The binder covers a surface made of a long helical stretch, the edge of a neighboring strand and a nearby loop on the YCII-related domain-containing protein of Ophiocordyceps australis. Much of this patch is nonpolar, with charged side chains scattered around it.

Target sequence, possibly a single domain of the protein: MASSIAKKYDFIVLVPDKPNAQAKRLQVRPLHMQKLTPKVESGTWKLGGAILNELPKDDNPNGFNFAGSALICVAENKDQVIQQLRDDVYATEGVWDVDNAQIYPFICATR

The starting design is a 64-residue minibinder that meets this surface with two helices, the loop between them and a C-terminal tail.

Starting sequence: QDSLDLIEDVYENSLAFIEENAEEIAKDPKGYTAEYLRKEVDKAYEASLRLYKKNGGRVLFLYI

This is the structural model for those sequences.
Amino acid sequence: MASSIAKKYDFIVLVPDKPNAQAKRLQVRPLHMQKLTPKVESGTWKLGGAILNELPKDDNPNGFNFAGSALICVAENKDQVIQQLRDDVYATEGVWDVDNAQIYPFICATR
Amino acid sequence: QDSLDLIEDVYENSLAFIEENAEEIAKDPKGYTAEYLRKEVDKAYEASLRLYKKNGGRVLFLYI
């Protein structure tokens, strides 16, 4: 039988932090950074950053008022994006509120 | 010294966070120790440097 080639799409993702997650976020951030590295290297995650509730007061990221994370994820469908989020240490350690993530197909105009 | 400075700041501030919060970290039932987390910070730093070099000096995945 002929092989299938699954088409992949970009998704823009806004995943909020759970309430009172900041201490846990900072504690497990090094684990998160290690686990995201292969996703970035493979092109599965194209962009990532933190969402803040307010502008930073200084350059110390330990004092940022984190609201969540923003990502561009590559997947065949939304369910796969949700699974990518659920597999992350931020989800398993109770930082990300994956159930309330906003996920949309995304057409990226620049790279 | 934009993206490289950011990598260094995250490294230094992650170590400072562990030092300043060692007692709270020790209360975590998953058994995270400050020593374990410091080693993970070192590994994350090395990974960040590798990505920085592979991406032509651009770092898009800090603070995530």
């Amino acid at each position: 039988m002929a092989s299938s080639i699954a088409k992949k799409y970009d998704f823009i993702v806004l995943v909020p932090d759970k309430p009172n997650a900041q201490a846990k976020r900072l504690q497990v951030r090094p684990l998160h950074m290690q686990k995201l590295t292969p996703k970035v290297e493979s092109g599965t995650w194209k962009l990532g950053g933190a969402i803040l509730n307010e502008l930073p007061k200084d350059d110390n990221p330990n004092g940022f008022n984190f609201a969540g994370s923003a990502l561009i994820c590559v997947a065949e469908n939304k369910d796969q994006v949700i699974q990518q989020l659920r597999d992350d240490v931020y989800a398993t350690e109770g930082v990300w509120d994956v159930d309330n993530a906003q996920i949309y197909p995304f057409i990226c105009a620049t790279r | 010294q934009d993206s490289l400075d950011l990598i260094e700041d995250v490294y230094e501030n992650s170590l400072a966070f562990i030092e300043e919060n060692a007692e709270e970290i020790a209360k975590d039932p998953k058994g995270y120790t400050a020593e374990y987390l410091r080693k993970e910070v070192d590994k994350a730093y090395e990974a960040s440097l590798r990505l920085y070099k592979k991406n032509g000096g651009r770092v898009l995945f800090l603070y995530i």

All structures and binding effects described here are computed predictions, not experimental measurements. Each mutant is built on the best design so far, the incumbent, and compared with it. Residues belong to the binder unless marked as the target's.

## Mutant 1: L51I

Q: L51, in helix 2, rests against target T37, V40 and E41. What does L51I do?

A: The calculation has no real preference, so the starting design stays. The mutant cannot be placed reliably on the target, which leaves it uncertain whether isoleucine, though similarly nonpolar, makes the same contacts.

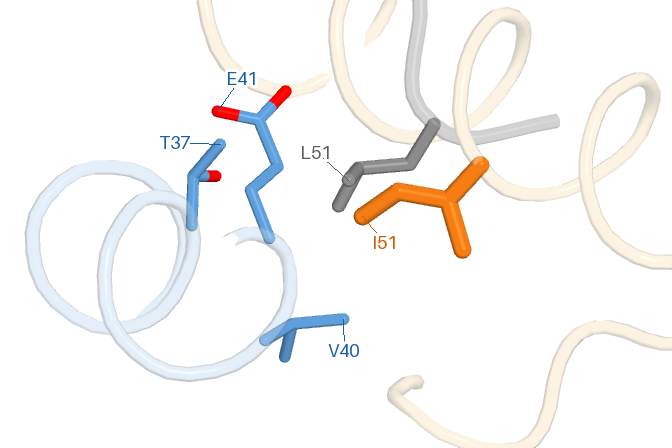
L51I beside target T37, V40 and E41, with the old side chain gray, the new one orange and target residues blue. Here and below, any dashes link polar atoms that lie close in one sampled model; a bond that most other predictions lack is treated as absent in the text.

## Mutant 2: R50L and L51K

Q: In helix 2, R50 forms a salt bridge with target E41, while L51 lies against target T37, V40 and E41. How do R50L and L51K fare?

A: The pair is disfavored by the calculation. No dependable pose emerges, but exchanging the charged and nonpolar positions may break the salt bridge and put a charge beside target V40.

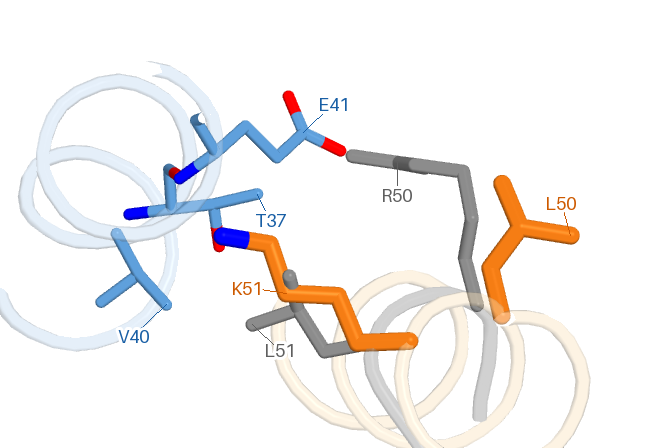
R50L and L51K, laid onto the incumbent's pose, near target T37, V40 and E41.

## Mutant 3: I64L

Q: The terminal I64 touches target G48, G49 and L71, and its backbone hydrogen-bonds to target R25, H32 and Y90. Does I64L matter?

A: It is neither favored nor disfavored, and I64 stays. Leucine keeps the backbone bond to target R25 and now touches target A50, suggesting that the tail's end can settle in more than one way.

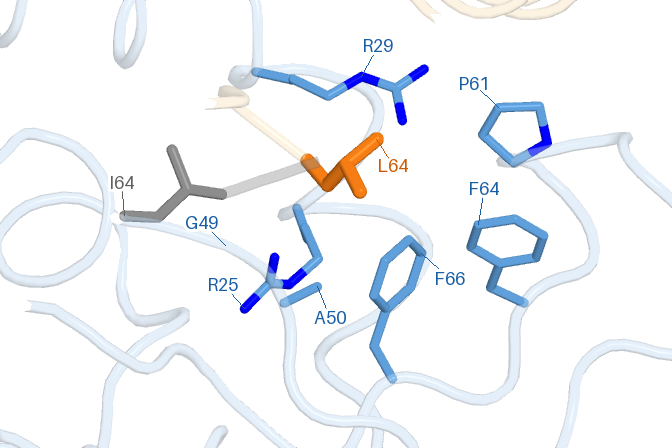
I64L with target R25, G49, A50 and F64 among the residues drawn.

## Mutant 4: F17L and R50E

Q: F17, in helix 1, covers target L26 and Q27, and R50 pairs with target E41. What follows from F17L with R50E?

A: The calculation disfavors them, and the new contacts are uncertain. Glutamate may repel target E41 and leucine may cover less surface than the ring did, but the effects cannot be separated.

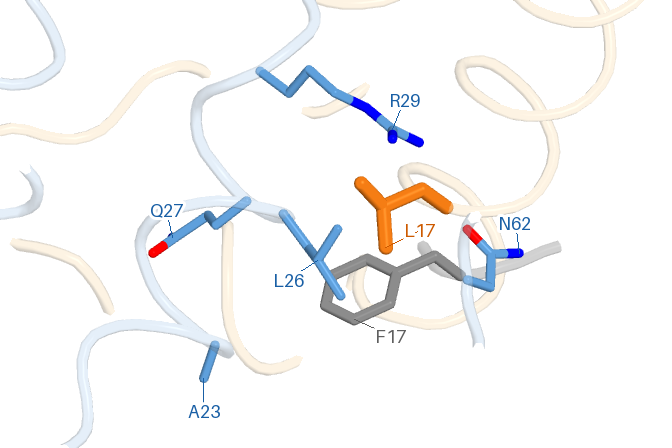
F17L near target A23, L26, Q27, R29 and N62.

## Mutant 5: L37Y and I64N

Q: L37, in helix 2, only grazes target Q27 and P30, while I64 sits against target G48, G49 and L71. What about L37Y with I64N?

A: The result is roughly a tie, and neither is kept. A polar residue may be acceptable at the terminus, although without a trustworthy pose that reading is tentative.

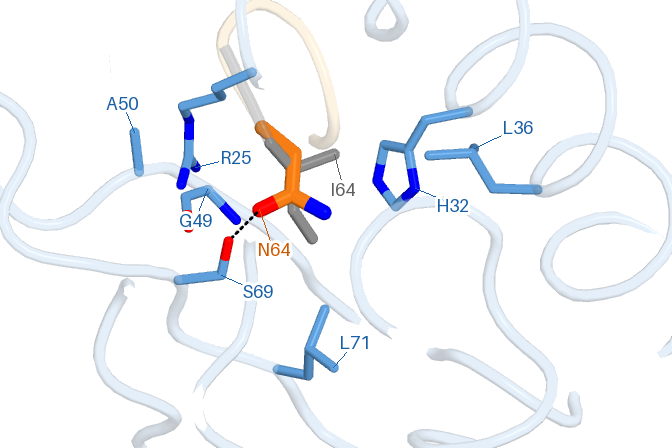
I64N among target R25, H32, G49, S69 and L71.

## Mutant 6: K30Y and K54F

Q: K30, in the connecting loop, makes a salt bridge with target E93, and K54, in helix 2, just reaches target E41. How do K30Y and K54F compare?

A: This mutant is disfavored. Its placement is unresolved, but replacing lysines near glutamates with aromatic rings plausibly gives up electrostatic attraction without compensation.

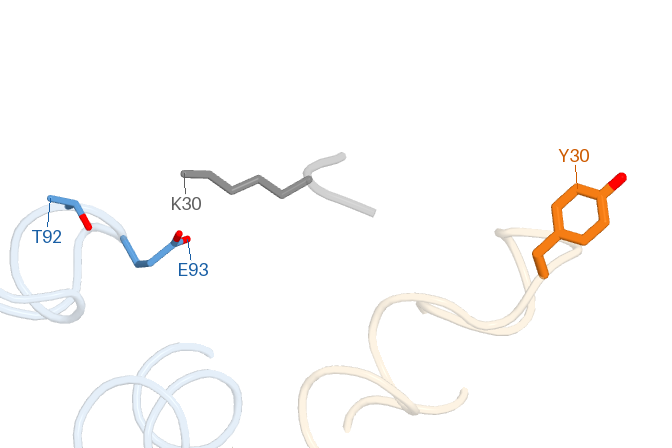
K30Y, laid onto the incumbent's pose, beside target T92 and E93.

## Mutant 7: K43R and A44L

Q: In helix 2, K43 contacts target Q34 and A44 contacts target M33. What happens with K43R and A44L?

A: The calculation disfavors the combination and offers no reliable pose. Arginine preserves the charge, so crowding by leucine between the helices is the likelier cause, though it is not tested alone.

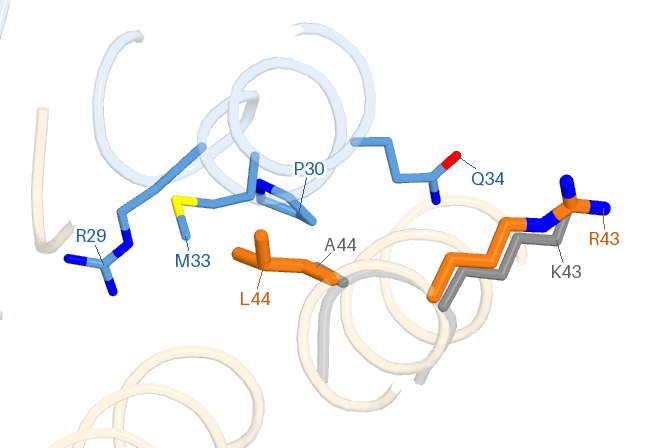
K43R and A44L, laid onto the incumbent's pose, facing target R29, P30, M33 and Q34.

## Mutant 8: N13A and E40A

Q: N13, in helix 1, touches target P61 and makes a backbone hydrogen bond to target N62. E40, in helix 2, lies on target P30 and L31. What do N13A and E40A bring?

A: They are favored by the calculation, and this mutant becomes the incumbent. A13 keeps the old contacts, and A40 still meets target P30. Nearby, D9 now reaches target P61, and V10 reaches target R29 and P61. Smaller side chains may let the helices settle closer, and removing a charge from a nonpolar patch may help, but neither substitution can be credited alone.

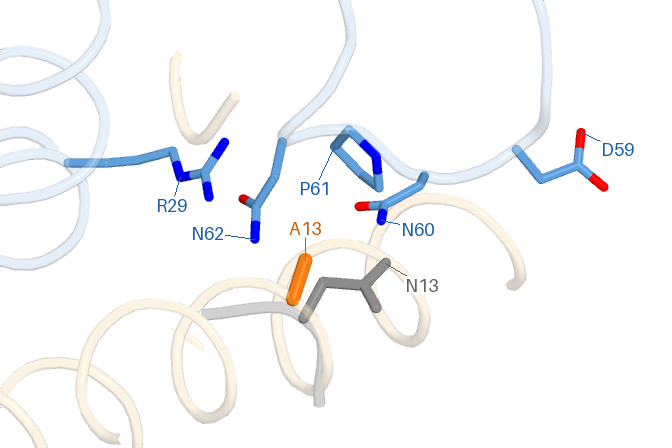
N13A beside target R29, D59, N60, P61 and N62.

## Mutant 9: A13D

Q: A13 sits against target P61, its backbone bonded to target N62. How does A13D fare?

A: It is strongly disfavored, so alanine stays. The binding geometry is uncertain, but since both asparagine and alanine fit here, a likely cost is burying a negative charge against a loop that carries target D59.

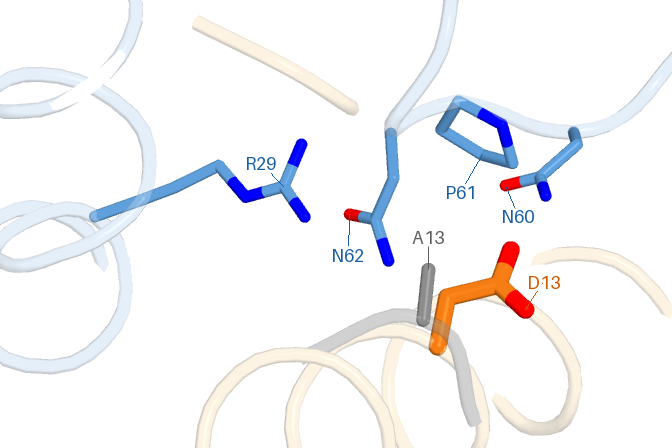
A13D near target R29, N60, P61 and N62.

## Mutant 10: L37I and S48T

Q: In helix 2, L37 now leans on target L31, and S48 brushes target M33. What is the effect of L37I with S48T?

A: The calculation disfavors the pair. Both positions keep their contacts, while S14 loses its hydrogen bond to target R29. The local contacts explain little, though both new residues are beta-branched and may suit the helix less well.

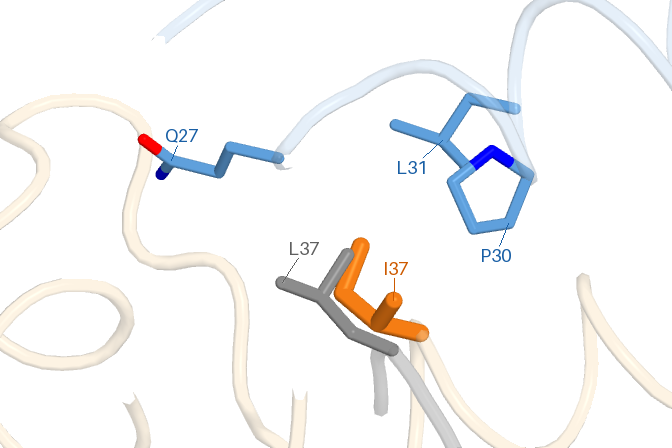
L37I with target Q27, P30 and L31.

## Mutant 11: Y32S and L62F

Q: Y32, in the connecting loop, touches target L31 and hydrogen-bonds to target E93. In the tail, L62 meets target H32, G48, G49 and L71. What comes of Y32S and L62F?

A: Together they are disfavored. S32 only skims target L31, and F62 hardly engages the target strand. D28 loses its salt bridge to target K24 and its hydrogen bond to target Q27. Although Y63 and I64 gain contacts, poorer packing at either substituted position could account for the result.

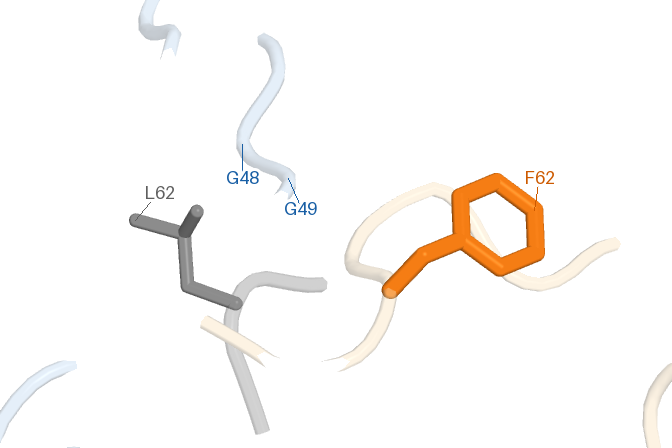
L62F near target G48 and G49, with the old binder laid onto the new pose.

## Mutant 12: K30S and F61M

Q: K30 pairs with target E93, while the tail's F61 nestles among target L36, V40, W45, L47 and G48. How do K30S and F61M do?

A: The calculation favors them, and both are carried forward. M61 keeps the ring's partners except target W45, whereas S30 gives up the salt bridge. A44 gains contact with target Q34, but S14, D28 and Y32 lose hydrogen bonds, and D9 approaches the like-charged target D59. These contacts do not explain the gain; flexible methionine may simply fit the nonpolar patch more easily.

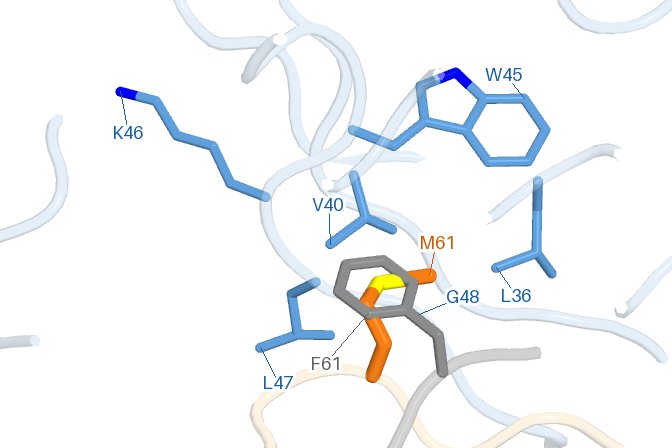
F61M among target L36, V40, W45, K46, L47 and G48.

## Mutant 13: A44H

Q: A44 faces target M33 and Q34 from helix 2. What does A44H do?

A: It is heavily disfavored by the calculation. Histidine touches the same residues, but D9 and V10 lose target P61, and V10 also loses target R29, despite new contacts from F17 and A40. The larger side chain probably shifts the binder, which would also fit the mutant containing A44L.

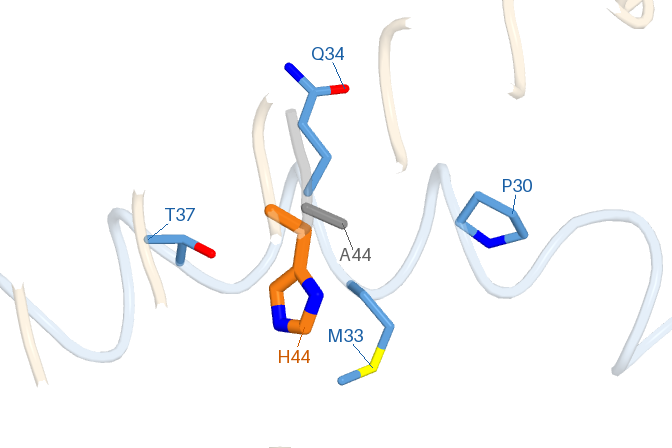
A44H against target P30, M33, Q34 and T37.

## Mutant 14: I64S

Q: In the incumbent, I64 touches target A50 and F64, with a backbone bond to target R25. Does I64S change things?

A: The calculation rates the two about equally, and I64 remains. Serine hydrogen-bonds to target H32, lies on target G48 and G49, and bonds through its backbone to target S69. Y63 gains contacts as A44 and L51 lose some, so the changes may cancel.

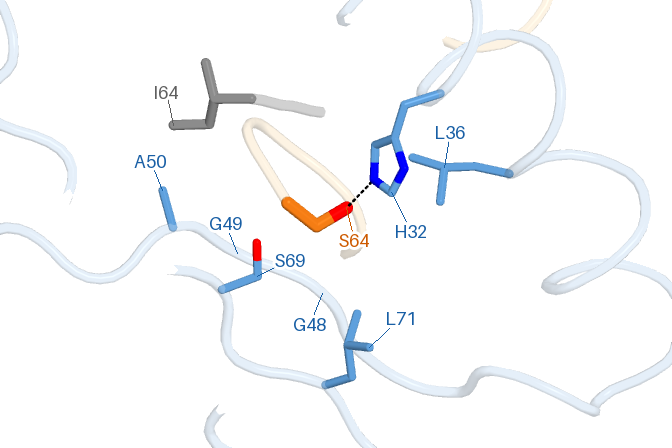
I64S near target H32, G48, G49 and S69, with the old binder laid onto the new pose.

## Mutant 15: S14D

Q: S14, in helix 1, now makes only glancing contact with target R29. What happens with S14D?

A: This substitution is favored and joins the incumbent. D14 forms a salt bridge with target R29 and touches target P30. In the tail, Y63 gains a backbone bond to target H32 and contact with target W45. The gain belongs to this substitution alone, and pairing a carboxylate with the arginine is the likely reason.

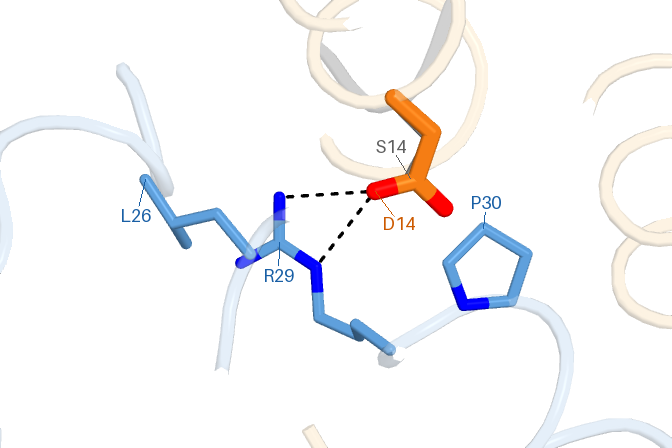
S14D beside target L26, R29 and P30.

## Mutant 16: L6K and L62I

Q: L6, in helix 1, lightly touches target P61, and L62 shares a backbone hydrogen bond with target G48. How do L6K and L62I fare?

A: The calculation disfavors them, and neither is kept. K6 finds no lasting partner, I62 loses the backbone bond, and D9 loses target P61. Disturbed pairing with the target strand is a plausible cause, though L6K may contribute.

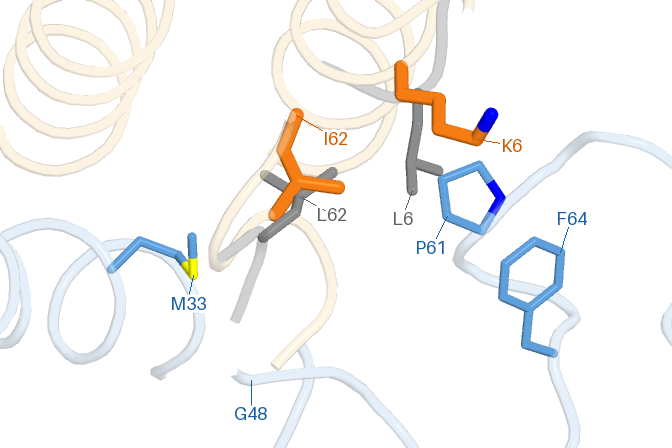
L6K and L62I with target M33, G48, P61 and F64.

## What this target wants

The best design overall is mutant 15, which carries N13A, S14D, K30S, E40A and F61M. The calculation strongly favors it over the start, and its interface is predicted with confidence.

Final sequence: QDSLDLIEDVYEADLAFIEENAEEIAKDPSGYTAEYLRKAVDKAYEASLRLYKKNGGRVLMLYI

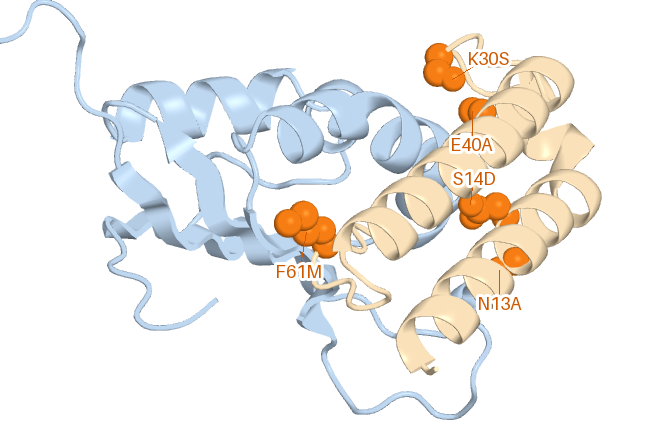
The final complex, with the target pale blue, the binder pale orange and side chains that differ from the start as orange spheres.

The predictions favor small side chains where the binder's helices come close to the target: alanine at 44 against target M33 and Q34, and alanines at 13 and 40, introduced together, against target P61 and P30. Around them, F17, Y32, Y36, L37 and L51 supply larger nonpolar or aromatic surfaces along the target's helical stretch.

They also favor matched charges, most clearly aspartate at 14 opposite target R29. R50 opposite target E41 appears worth keeping, though it is never changed alone, whereas the salt bridge from position 30 is dispensable. In the tail, the favored design pairs the backbones of L60 and L62 with target G48 and sets M61 and Y63 on the nonpolar patch around target V40 and L47. Position 64 accepts varied side chains.

For predicted binding, the clearest things to avoid are a negative charge at 13 and bulk at 44. Paired substitutions suggest further caution about shrinking F17 or Y32, charging position 51, and placing beta-branched residues at 37, 48 or 62.